Designing a minibinder for Bacillus cereus group ThiS

The target is the thiamine biosynthesis protein ThiS from the Bacillus cereus group.

Target sequence: MKLFLTDHLLVRLGNEVKLEDNGTFFVDVNTYKDLKNELKKYPLYTELYQEDGKLKNKYFLVLNNEVIEEEHIEKIQFNSDMELTVLLQFAGG

Starting binder sequence: SPLSPEEMRRQMGLIAPQFKMLARRDKALAIKVLNYIKKEFFPDDPEIQAFLQEVIDYIKAQN

Structure prediction before any mutation:
Amino acid sequence: MKLFLTDHLLVRLGNEVKLEDNGTFFVDVNTYKDLKNELKKYPLYTELYQEDGKLKNKYFLVLNNEVIEEEHIEKIQFNSDMELTVLLQFAGG
Amino acid sequence: SPLSPEEMRRQMGLIAPQFKMLARRDKALAIKVLNYIKKEFFPDDPEIQAFLQEVIDYIKAQN
Repeated sequence: MKLFLTDHLLVRLGNEVKLEDNGTFFVDVNTYKDLKNELKKYPLYTELYQEDGKLKNKYFLVLNNEVIEEEHIEKIQFNSDMELTVLLQFAGG
Repeated sequence: SPLSPEEMRRQMGLIAPQFKMLARRDKALAIKVLNYIKKEFFPDDPEIQAFLQEVIDYIKAQN
């Protein structure tokens, strides 16, 4: 699957991470759980996730073309063409 | 809760750049997500809706 991050999140991957030509980070995982475990290698994990492993309320997810809740994305089997985007939410939203 | 003018400017400074970045990769997706936020998060806030529509219109103009 491919992970798209805005610049302020992208810096949390470190300087030596190779991006795809379209600026996405390829992660060779099949599930959201495995994605989260892989992200624990980077400072990005503590920026995105609470200590209980839940996504911080200030972020929301877009899988391919749809806004998706964590409880639903946990049930999805990823393939190499799937793209996950992490976005900031409005305060109070 | 309605945003103060100061808080609105702060939120614009955080939100608009991320959607401009997303639109450079996928214009249709950026517009779709902005419309979703407008309808689902702020259905009763015309000031926030007008701001989000300005971002949508800017993205559409970027052919």

All structures here are computed, so every effect on binding is a prediction rather than a measurement.

What does F41M do in the binder's second helix, where the phenylalanine rests against target Q89?

Prediction: The modelled interface improves, and F41M is carried forward. The methionine contacts target F60 instead of Q89, probably because a flexible nonpolar chain can reach that aromatic surface more easily than a rigid ring can.

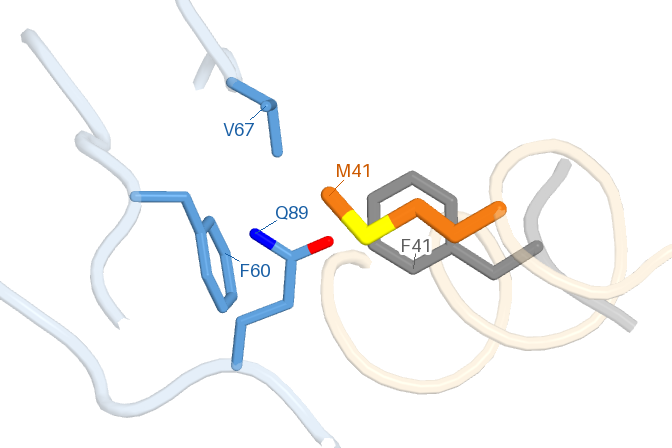
F41M is shown with the old side chain in gray, the new one in orange, and target F60, V67 and Q89 in blue. Only one of the repeated predictions is pictured each time, with dashes for its possible hydrogen bonds; some don't hold up in repeat predictions, and the text doesn't count them.

What if P2N, at a binder loop proline that grazes target G93, is paired with F19L, at a first-helix ring lying against target L87?

Prediction: The effect is strongly negative, and neither replacement is kept. The mutant has no reliable bound position. Leucine may be too small to cover target L87 as the ring does, but P2N could also contribute.

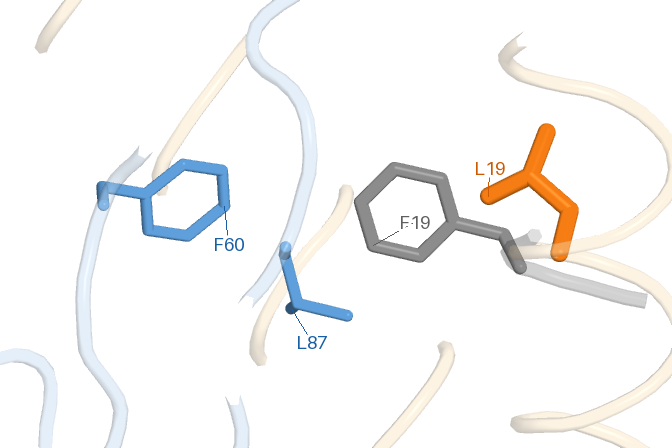
F19L is shown with target F60 and L87.

How does P2N fare alongside R25D? In the binder's first helix, R25 touches target F4, hydrogen-bonds to the backbone of N22 and forms a salt bridge with E83.

Prediction: The modelled interaction gets much weaker, and the pair is dropped. No convincing complex emerges. Aspartate would bring a negative charge toward target E83, making repulsion plausible, although the role of P2N remains unresolved.

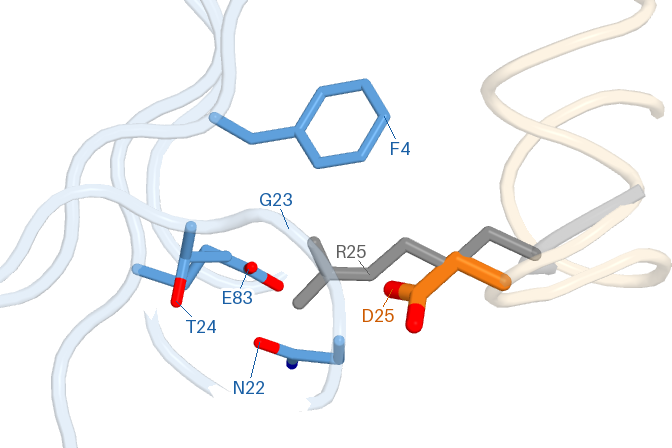
R25D is shown with target F4, N22 and E83.

What comes of S1V at the binder's tip and M12L in its first helix, where neither original residue touches the target consistently?

Prediction: The modelled interface deteriorates, so the best design so far stands. Neither new residue makes a lasting contact. Binder L3 gains target F90 while binder I15 loses Q89, but these shifts do not clearly explain the result.

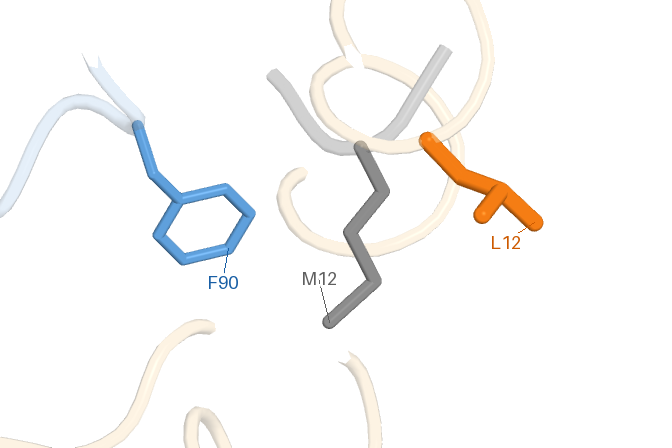
M12L is shown with target F90.

Binder Q18, in the first helix, sits against target T6, L87 and L88 and hydrogen-bonds to the L88 backbone. What does Q18F do?

Prediction: The effect is large and negative, and Q18 stays. The mutant cannot be placed on the target with confidence. Phenylalanine lacks the amide needed for the hydrogen bond, and its bulk may crowd the site.

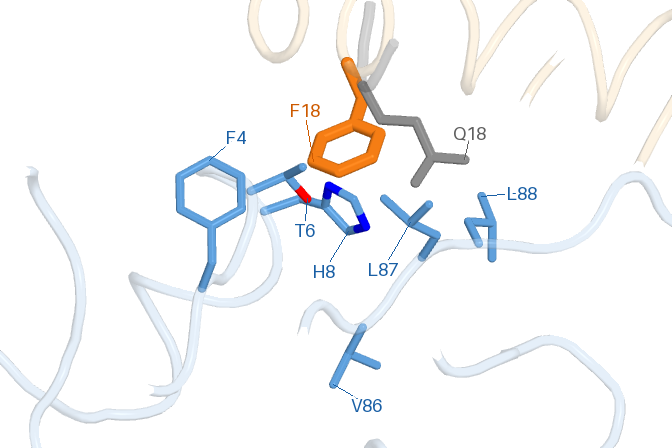
Q18F, overlaid on the earlier design's pose, is shown with target T6, L87 and L88.

What happens with R25K and V33I together? Binder R25 engages target F4, N22 and E83, while V33 in the second helix meets target F60 and V62.

Prediction: The modelled interaction gets stronger, and both replacements are kept. Lysine retains the F4 contact and E83 salt bridge without the N22 hydrogen bond. Isoleucine touches the same residues as valine and may fill the space better, but neither replacement can be credited alone.

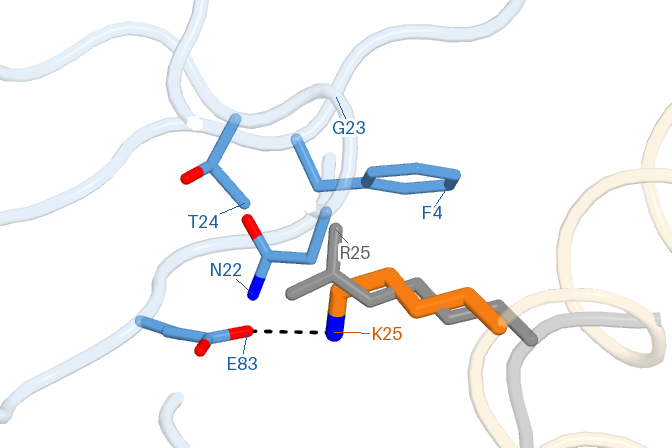
R25K is shown with target F4, N22 and E83.

In the binder, first-helix M21 touches target F4, T6 and D7, and second-helix I37 touches target F60. What follows from M21R with I37M?

Prediction: The modelled interface improves greatly, making this the best design so far. Arginine keeps target F4, forms a salt bridge with D7 and hydrogen-bonds to the L5 and G23 backbones. Binder M37 spans target F60 and Q89. Elsewhere, binder M12 and M41 gain target F90 and Q89 respectively, while binder Q11 loses its packing against A91. The new polar bonds, methionine's longer reach, or both could be responsible.

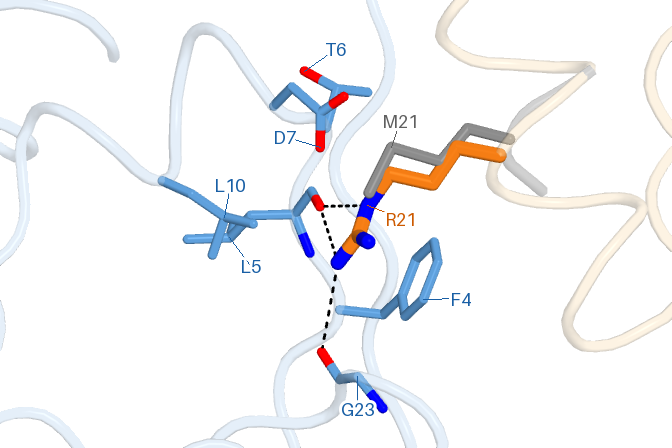
M21R is shown with target F4, L5, D7 and G23.

What about Q18L, which puts a similarly sized nonpolar side chain where the binder's glutamine bonds to the target L88 backbone?

Prediction: A much weaker modelled interaction leaves Q18 in place. The mutant finds no dependable binding arrangement. Since size changes little, loss of the amide is a likelier cause than bulk.

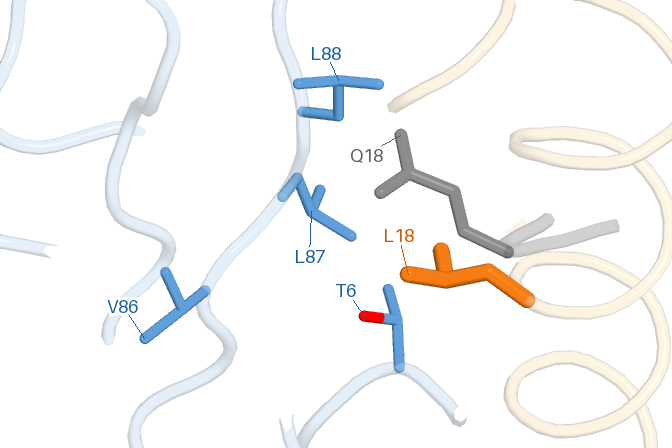
Q18L is shown with target T6, L87 and L88.

How do Q18A and F19Y behave together, given that both original binder residues touch target L87 and Q18 also reaches T6 and L88?

Prediction: The modelled interface deteriorates sharply, and both are discarded. Alanine touches only target T6, while tyrosine keeps L87 and takes over the bond to the L88 backbone. Binder L22 and I33 gain target L87, and binder L14 loses L88. The substitute bond apparently cannot make up for the altered fit.

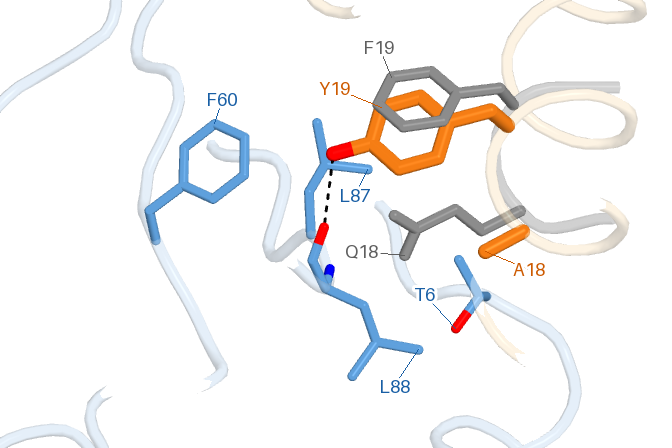
Q18A and F19Y are shown with target T6, F60, L87 and L88.

What if R21M and I33V restore two starting residues? Binder R21 engages target F4, L5, D7 and G23, and binder I33 lies against target F60 and V62.

Prediction: The effect is about neutral, and R21 and I33 remain. Methionine touches target T6 and D7 without arginine's polar bonds, valine keeps F60 and V62, and binder K25 loses target N22. This hints that R25K and I37M matter more in the earlier gains, though the two reversals could also offset each other.

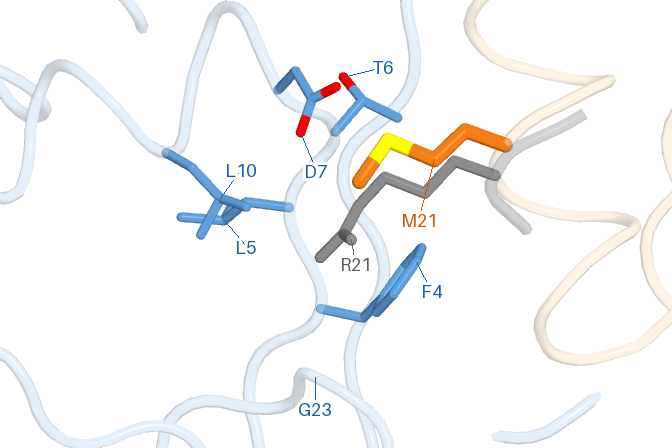
R21M is shown with target F4, T6 and D7.

In the binder's first helix, Q11 touches target F90 and bonds to the A91 backbone, while K25 meets target F4 and N22 and pairs with E83. What do Q11F and K25M do?

Prediction: The modelled interaction gets far weaker, so neither is adopted. Phenylalanine keeps target F90 and methionine keeps F4, but the hydrogen bond and salt bridge vanish. Binder L3 also loses target G92, and binder M8 and M12 lose F90. The missing polar bonds probably matter, in unknown proportions.

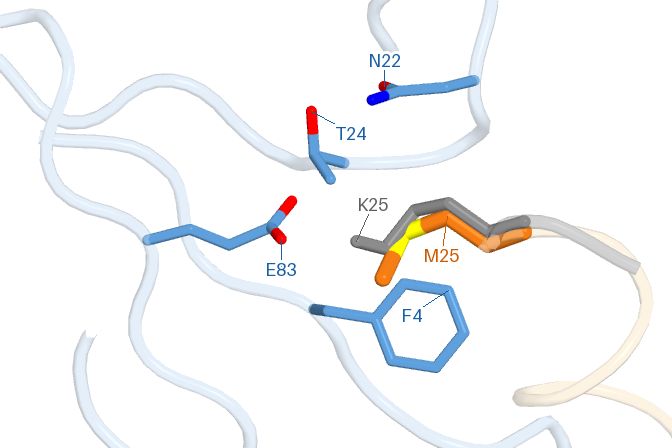
K25M is shown with target F4, N22 and E83.

What does Q18W do, bringing the largest side chain to the binder's contact with target T6, L87 and L88?

Prediction: The effect is strongly negative, and glutamine is retained. No trustworthy bound structure results. Tryptophan can donate a hydrogen bond, but its broad rings probably cannot match the amide's geometry.

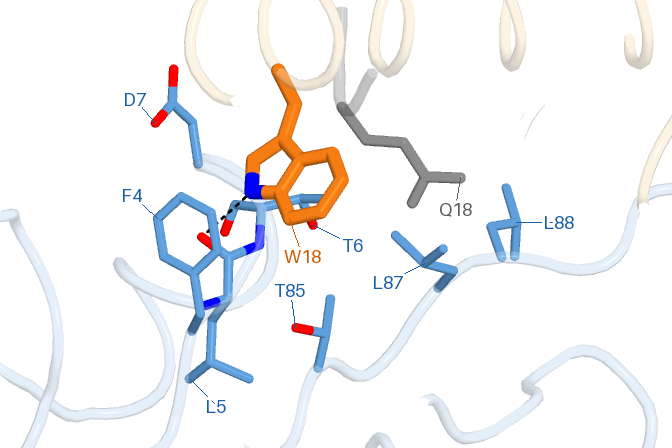
Q18W is shown with target T6, L87 and L88.

And F19Y alone, which adds a hydroxyl to the binder ring beside target L87?

Prediction: The modelled interface deteriorates greatly, so F19 stays. Tyrosine still touches target L87 but makes no hydrogen bond to the target, and binder M41 loses Q89. An unpaired hydroxyl in nonpolar surroundings may be costly. The decline with Q18A and F19Y therefore need not come from alanine alone.

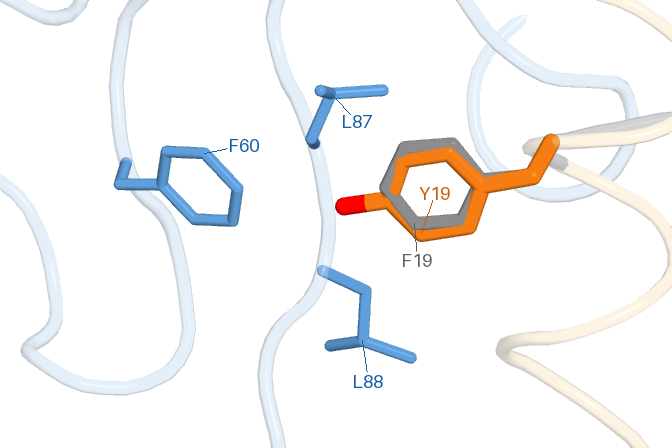
F19Y is shown with target F60, L87 and L88.

Binder L3, in the opening loop, leans on target G92. What is the effect of L3W?

Prediction: The modelled interaction gets weaker, and the replacement is set aside. Tryptophan contacts target F90 instead, while binder M8 and M12 lose touch with that ring. The large side chain may displace existing packing rather than add to it.

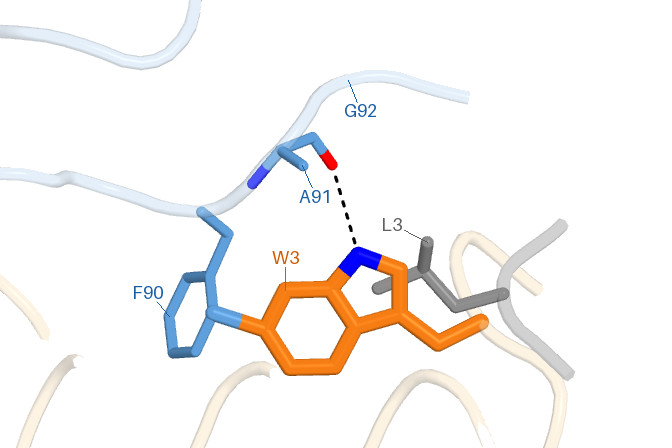
L3W is shown with target F90, A91 and G92.

What does F42Y do in the loop after the binder's second helix, where phenylalanine rests on target F90?

Prediction: The effect is positive, and F42Y is carried forward. Tyrosine preserves the contact and adds a hydrogen bond to the target F90 backbone. The hydroxyl likely helps because a partner lies within reach of where the ring already sits.

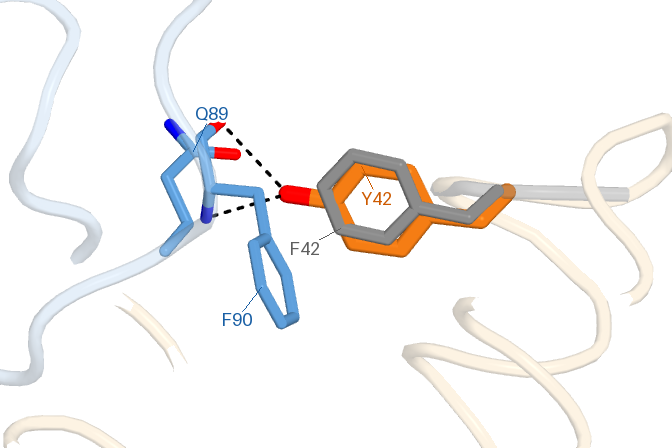
F42Y is shown with target Q89 and F90.

What happens when Y36F removes a hydroxyl from the binder's second-helix ring that covers target V67?

Prediction: The modelled interaction is essentially unchanged, and Y36 stays. Phenylalanine covers V67 too, suggesting that the ring supplies the contact and the hydroxyl adds little.

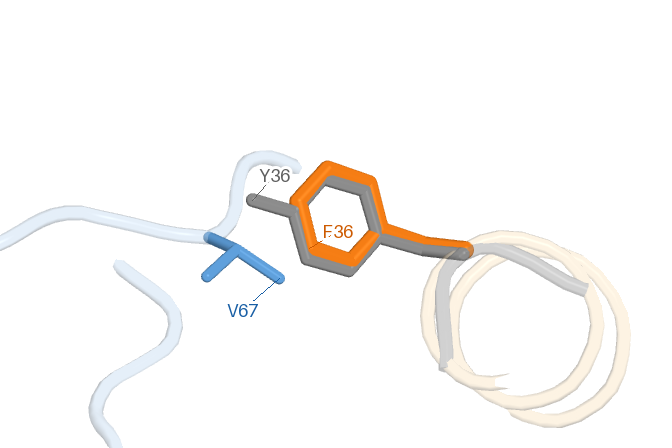
Y36F is shown with target V67.

The best design overall carries M21R, R25K, V33I, I37M, F41M and F42Y. Its interface is modelled with confidence, and its predicted interaction is much stronger than that of the starting binder.

Final binder sequence: SPLSPEEMRRQMGLIAPQFKRLARKDKALAIKILNYMKKEMYPDDPEIQAFLQEVIDYIKAQN

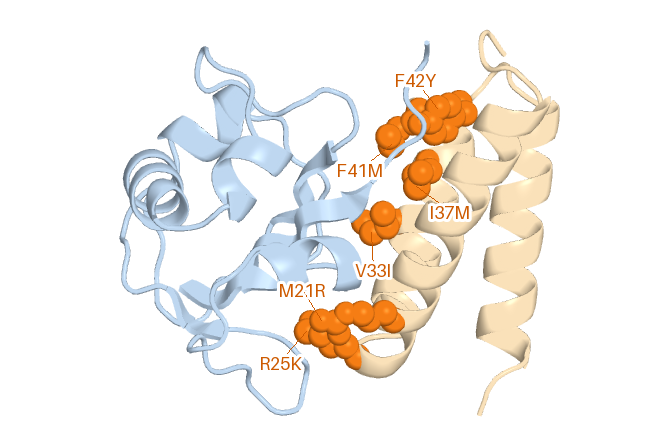
The final complex is shown with the target in pale blue, the binder in pale orange and side chains that differ from the start as orange spheres.

Against this target, the predictions favor glutamine at binder position 18, bonded to the target L88 backbone, and phenylalanine at 19 against target L87. They favor flexible methionines at binder 41 and probably 37, over target F60 and Q89. Target F90 is best surrounded by nonpolar binder residues such as M8, M12, I15 and F51, with binder Y42 bonding to its backbone. Paired replacements also suggest keeping binder Q11 for the target A91 backbone and a positive charge at binder 25 for target E83.

There appears to be more freedom at binder 36 (tyrosine or phenylalanine) and, less certainly, at 21 (arginine or methionine) and 33 (isoleucine or valine). The predictions disfavor nonpolar or aromatic residues at binder 18, tyrosine at 19 and tryptophan at 3. On the weaker evidence of double mutants, they also argue against leucine at 19 and an acidic or uncharged side chain at 25.